Interviewer: How does a small protein grip a site where leucines, isoleucines and phenylalanines lie interspersed with charged and polar side chains? That is the problem posed by this largely helical part of the replicative DNA helicase from Frischella perrara.

The target sequence is: MSKSIHSTEVEQAIIGSILINNELIDNTVDLTDDDFYLTQHKIIFSAILNLVNNSKNADIITVLEALTDAQLKSCGGIAYIAELTKIPSTLNFQHYFSILRNYTKARKINTIINYSLKELSNLVFIDVNSSDQLDAKIETDLLNFITNFMKK

The starting design, an 82-residue minibinder, is: DDILELMLEMIDSADEIFQEIAARIEEAIEAVEEEEETEESEERERQLRADLAIVNYSIEDLESMREGVEEDLEEEEEEEDD

Folding the sequences together gives this model.
């Protein structure tokens, strides 16, 4: 069974906390939409970040006004954004941020490993020896790695 | 933390695969070195050595990533012991 390299709950907690208190963004080091795995969270956070960077207040209403109709539909609409603000206590914000950053690092490591495996699978040596028993072992190990770590 | 341990699992699993590939390429190089030296066998050896360099670079990347994750894990354990 593959292991997840994101946490929906942690992502929701971060976004909801920032919607309640925009100053929490200042407590982060370069938080960007790349720190969010789920597309709906990327859309919502990008709107929040744009508002804050332009010295505007980011709340449910201003975020809704900043999103296009297509973006709003993609992120689950006003109901989803409102539910994010109902998530408990910002007292653990730094802990949730640390967890979020570890997931970002895990995704980056997984991406680098996937790229390396793809490059190695295209090597002439592997292609030429595809019927060898050693090649079969390598293929099995690649399939096991994909099953365990490379699902998106 | 479970996330850091997951990172180590990914790195170690990939390292095993890369080491197997490197060993296979090294065996192919040894076999080519025992062949009669021709323009074809020398070209094949050059390609195998280029492939081995790519694999060894990837192994070095994994080692670097592993060191970084191990440092982060040690820092978390120190904080939890407080």

Designer: The binder lays two helices against the site, and its side chains must suit both the shape and the chemistry there. All structures and outcomes here are computed rather than measured, so they may be mistaken. Each step mutates the baseline, meaning the best design so far.

Interviewer: Start with I17K, in the binder's first helix. The isoleucine rests against target L142 and F145.

Designer: Predicted affinity falls. The lysine only grazes target D141, and binder F18 loses target L120. A charged tip is probably a poor exchange for nonpolar contact, even with an acid nearby.

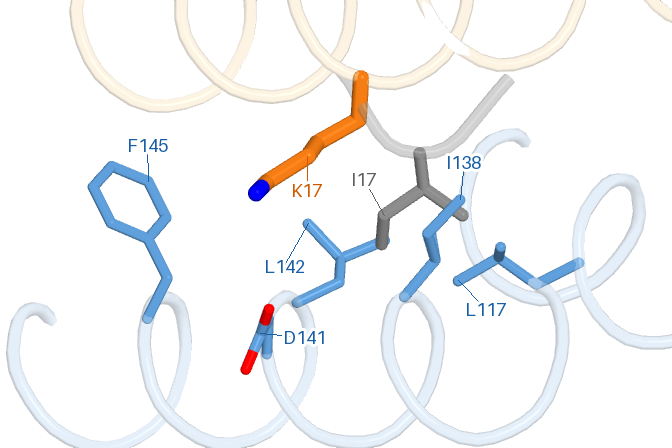
I17K near target L142, F145 and D141, with the old side chain gray, the new one orange and target residues blue. Throughout, dashed lines are the polar contacts of just the one model drawn; the text counts only contacts that most of the models share.

Interviewer: Next door, F18 lies against target S116, L117 and L120. What does F18L do?

Designer: It brings a large predicted loss, with no reliable bound pose. Leucine is still hydrophobic, but its shorter, branched shape may not span the patch that the ring covers.

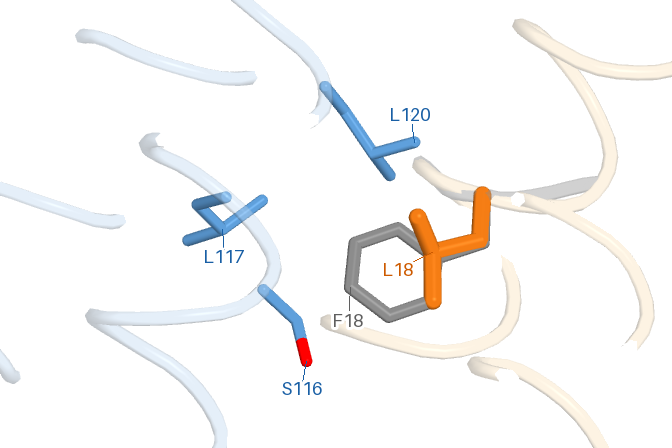
F18L, overlaid on the earlier pose, with target S116, L117 and L120.

Interviewer: And R24W? That first-helix arginine leans on target L134.

Designer: The variant ranks lower. Tryptophan meets target I138 instead, while distant binder I3 loses target I99. The rigid ring may shift how the helix sits.

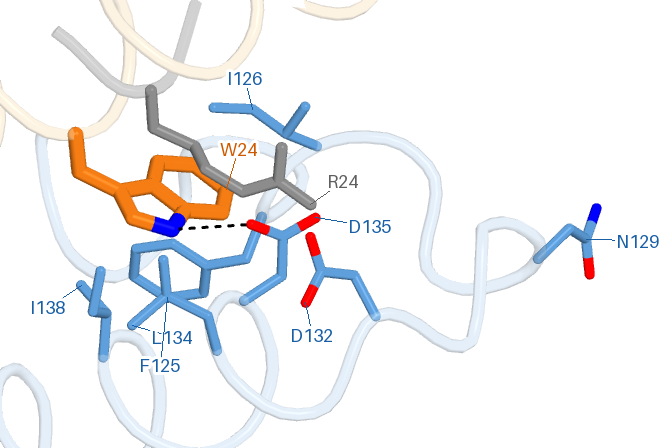
R24W among target F125, L134 and I138.

Interviewer: M7, also in the first helix, touches target N102, K105, A106 and I109. How does M7W fare?

Designer: Predicted affinity drops sharply, and the binder's placement becomes uncertain. Methionine can bend to fit among those residues, whereas a broad indole ring probably cannot.

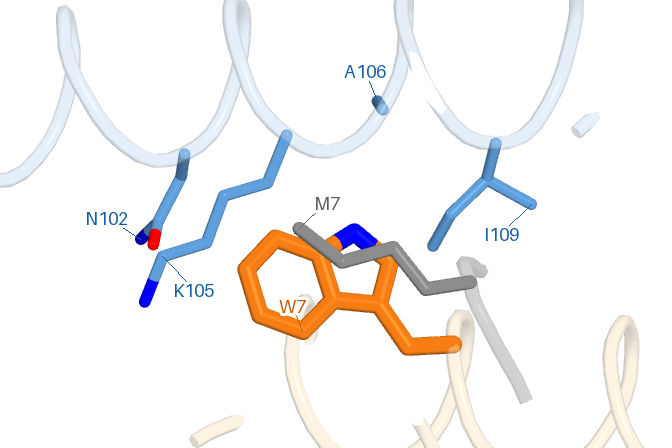
M7W beside target N102, K105, A106 and I109.

Interviewer: Take A14L+R24L. The alanine contacts target I113, and the arginine target L134.

Designer: Together they are predicted to be very harmful, leaving no dependable pose. Leucine might overfill the alanine's space, but neither mutation appears alone, so the blame cannot be assigned.

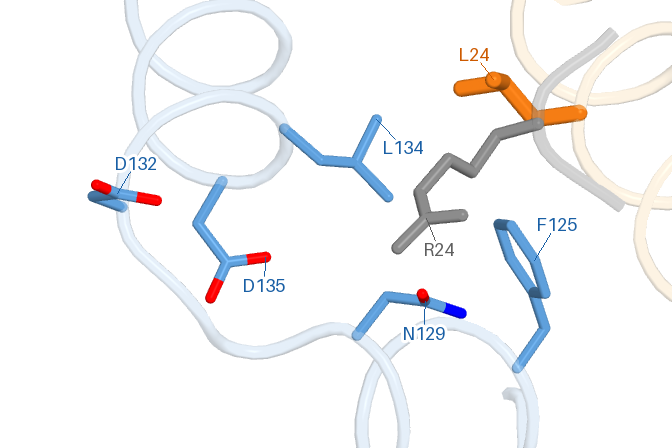
R24L, from the paired mutation, near target F125, L134 and D135.

Interviewer: What about M7I, replacing the methionine that reaches target N102, K105, A106 and I109?

Designer: Predicted affinity decreases. Isoleucine keeps target K105 and A106 but misses N102 and I109, and binder I3 lets go of target I99. In this setting, the shorter chain seems to lack reach.

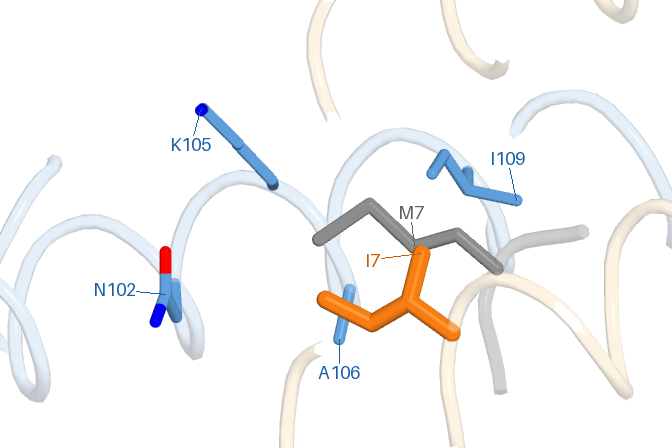
M7I with target N102, K105, A106 and I109.

Interviewer: Binder L6 sits against K3, in a target loop. What happens with L6D?

Designer: That is a predicted loss. Aspartate forms no lasting contact, despite the opposite charge. Binder I3, M7 and M10 also lose target I99, N102 and N110, respectively. Leucine may help seat this end of the helix by covering the lysine's hydrocarbon stem.

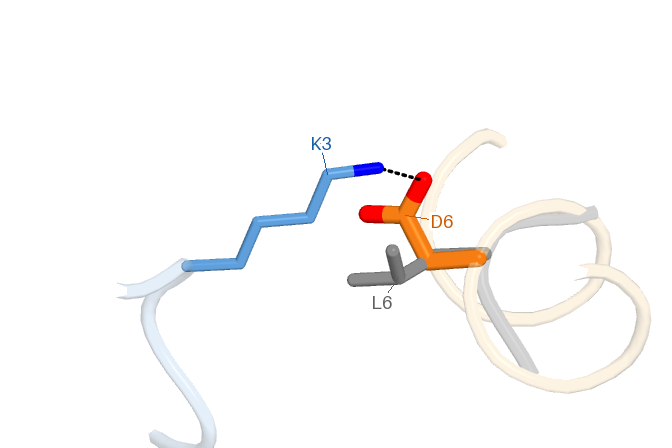
L6D near target K3, with the old binder overlaid on the new pose.

Interviewer: In the second helix, V55 touches target L120. How does V55I compare?

Designer: It ranks lower, although isoleucine touches the same L120. The contacts don't explain the difference.

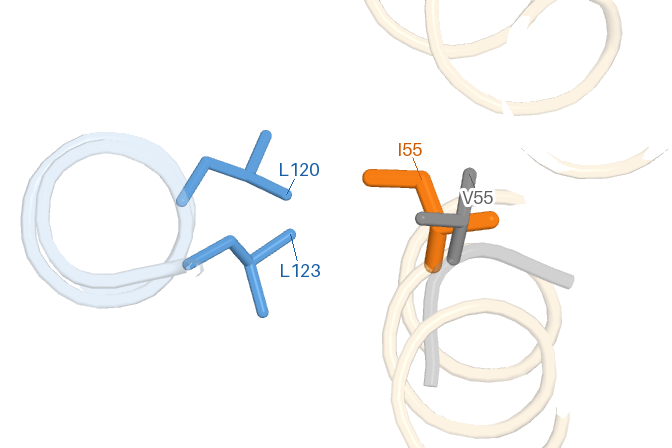
V55I beside target L120 and L123.

Interviewer: Further along that helix, M65 lies on target I109 and I112. What about M65F?

Designer: Predicted affinity falls steeply, and no convincing pose emerges. A flexible chain can mold itself to branched isoleucines, while a flat ring may hold the helices apart.

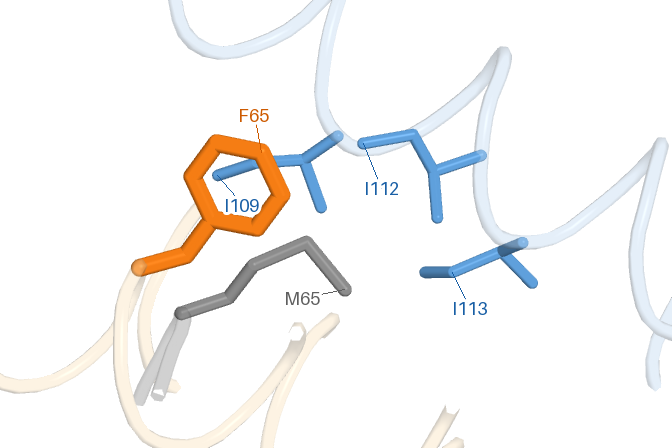
M65F next to target I109, I112 and I113.

Interviewer: Back in the first helix, S13 faces target F145 and F149. What does S13V do?

Designer: The predicted loss is large, and the complex has no trustworthy arrangement. Valine matches the rings' nonpolar character, but its branching may crowd them, and it is not a strong helix former.

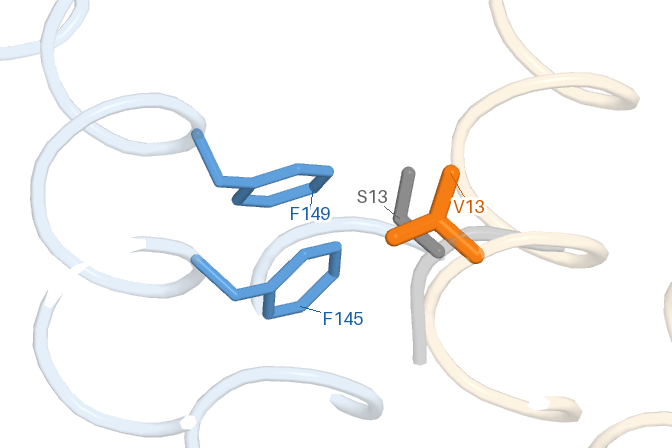
S13V facing target F145 and F149.

Interviewer: Near the binder's N-terminus, I3 contacts target I99, N102 and Y103. And I3Q?

Designer: It ranks far lower, without a well-defined pose. This spot probably needs a nonpolar side chain, since burying an amide is costly unless it finds hydrogen-bond partners.

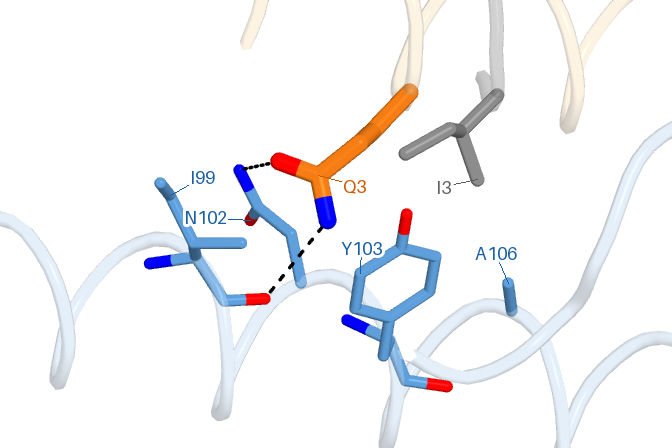
I3Q near target I99, N102, Y103 and A106.

Interviewer: Consider I11T, where the first-helix isoleucine meets target I109.

Designer: It is predicted to be harmful. Threonine merely brushes target I109 and I113. Binder M10 picks up target I109, but binder M7 loses target N102. The smaller, polar residue likely covers this greasy surface less well.

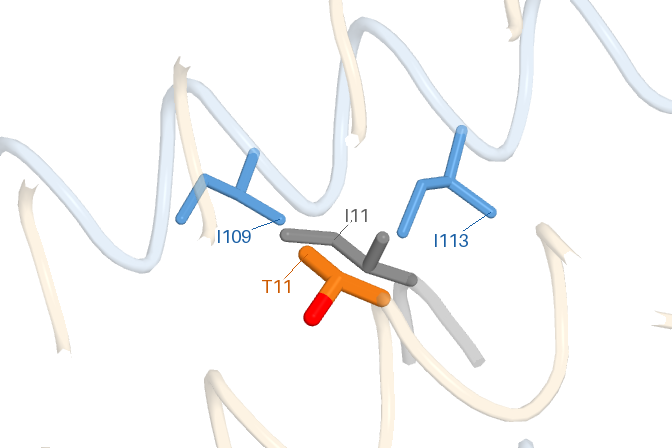
I11T beside target I109 and I113.

Interviewer: In the second helix, S58 hardly reaches target S116. What comes of S58H?

Designer: Predicted affinity rises, and S58H enters the baseline. Histidine hydrogen-bonds to target S116 and E119 and lies against both, as well as L120, though binder I3 loses target I99. The ring seems to fill a gap while offering polar atoms to polar neighbors.

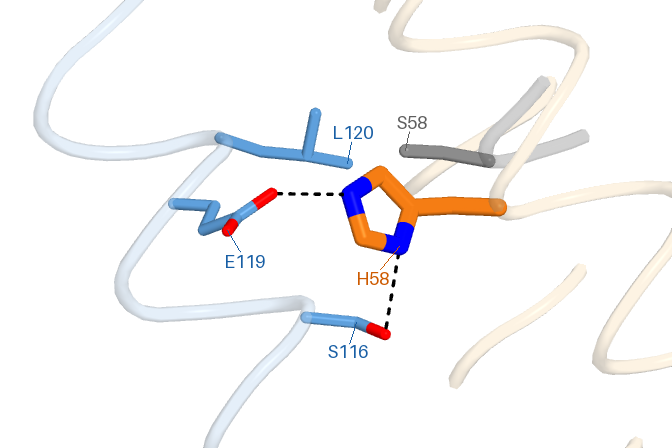
S58H with target S116, E119 and L120.

Interviewer: On that baseline, take F18N, replacing the ring against target S116, L117 and L120.

Designer: Predicted affinity decreases greatly, with no credible pose. Asparagine is short and polar, so it probably leaves the target's leucines poorly covered.

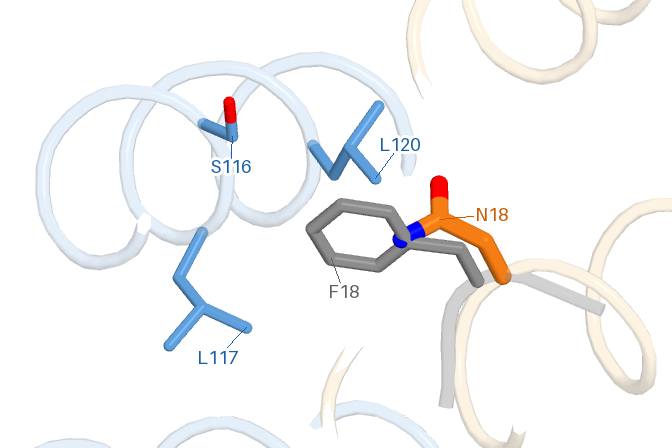
F18N, overlaid on the earlier pose, with target S116, L117 and L120.

Interviewer: Binder I3 now touches target N102 and Y103. What about I3V?

Designer: This is a predicted gain, and it is carried forward. Valine keeps both contacts, while binder E9 gains target F149 and binder I54 gains target E119. Unlike glutamine, it stays nonpolar, and its smaller size may let the binder settle better.

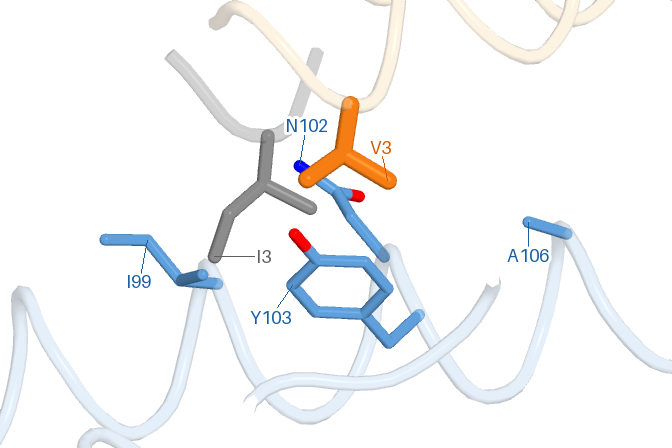
I3V near target I99, N102, Y103 and A106.

Interviewer: In the baseline's first helix, E20 rests on target K137. How does E20Y fare?

Designer: It ranks about level, so the glutamate stays. Tyrosine touches target K137 and adds L134, but that extra packing may only offset the loss of an acid beside a lysine.

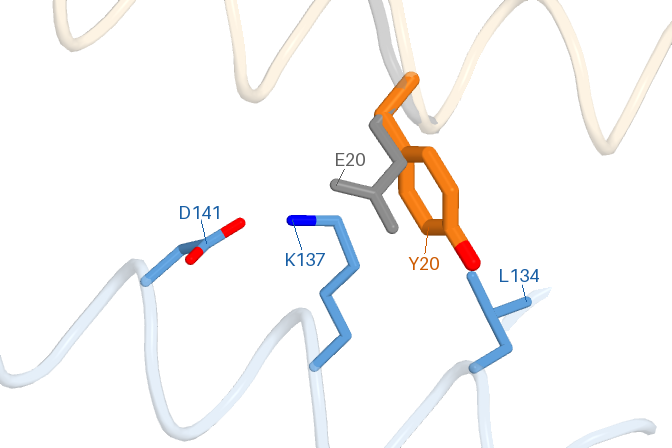
E20Y among target L134, K137 and D141.

Interviewer: Now M7I+F18M. M7 contacts target N102, K105, A106 and I109, and F18 contacts target S116, L117 and L120.

Designer: Predicted affinity increases, and both join the baseline. Binder I7 touches target K105, A106 and I109, while binder M18 keeps target L117 and L120. Binder A14 gains target F145, and binder E76 hydrogen-bonds to target N102. Meanwhile, binder E9 loses target F149, and binder D51 loses its hydrogen bonds to the backbone of target V124 and F125.

Methionine's long, flexible chain may fit where leucine and asparagine do not. Still, M7I alone ranks lower on the starting design, and F18M never appears alone, so the credit belongs to the pair on this baseline.

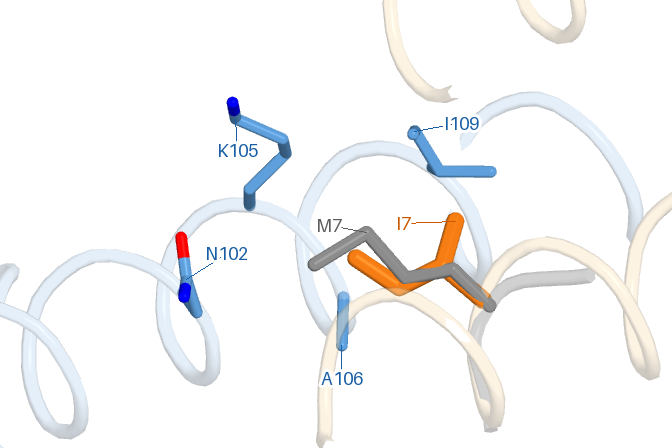
M7I, from the paired mutation, beside target N102, K105, A106 and I109.

Interviewer: And Q47L? That second-helix glutamine just skims target V124.

Designer: It is predicted to be harmless but no help, and is not kept. Leucine settles against target V124, binder L48 reaches target F125, and binder D51 touches target V124 and hydrogen-bonds to its backbone. These contacts don't explain the unchanged standing.

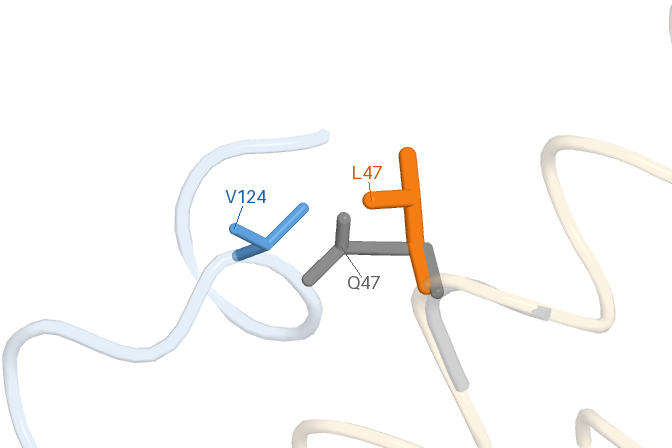
Q47L next to target V124.

Interviewer: Which design is best overall?

Designer: The one carrying I3V+M7I+F18M+S58H. It ranks far higher than the start, and its interface is predicted with confidence.

Its sequence is: DDVLELILEMIDSADEIMQEIAARIEEAIEAVEEEEETEESEERERQLRADLAIVNYHIEDLESMREGVEEDLEEEEEEEDD

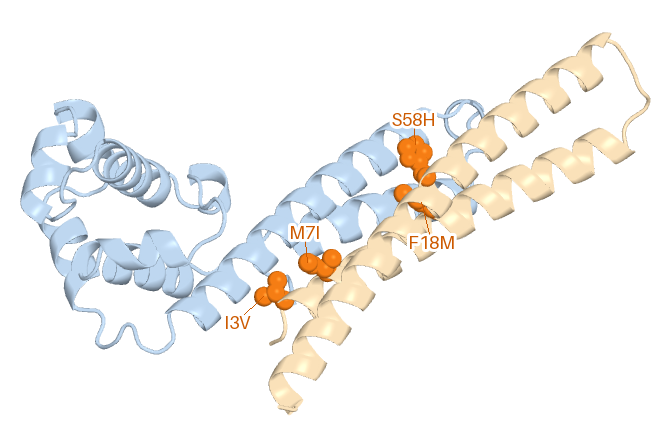
The final complex, with the target pale blue, the binder pale orange and side chains that differ from the start as orange spheres.

Interviewer: So what does this target want from a binder?

Designer: The predictions favor a closely fitted nonpolar stripe along the first helix. That means valine at binder position 3 against target N102 and Y103, leucine at 6 by target K3, and isoleucine at 11 and 17, against target I109 and the L142 and F145 patch, respectively. Binder M10 and A14 cover target I113 and F145, and binder 13 does better as serine than valine. Position 18 seems to need a far-reaching hydrophobic side chain for target L117 and L120, with methionine favored when paired with isoleucine at 7.

On the second helix, they favor valine at 55, flexible methionine at 65 over target I109 and I112, and histidine at 58 to hydrogen-bond with target S116 and E119. Binder E9, E20 and D72 form modelled salt bridges with target K3, K137 and K105, respectively, although tyrosine at 20 does about as well.

The predictions argue against polar replacements at binder 3, 6, 11, 17 and 18, and against bulky rings at 7, 24 and 65. Hydrophobicity alone is not enough here, because each side chain also needs the length and shape to fit its patch.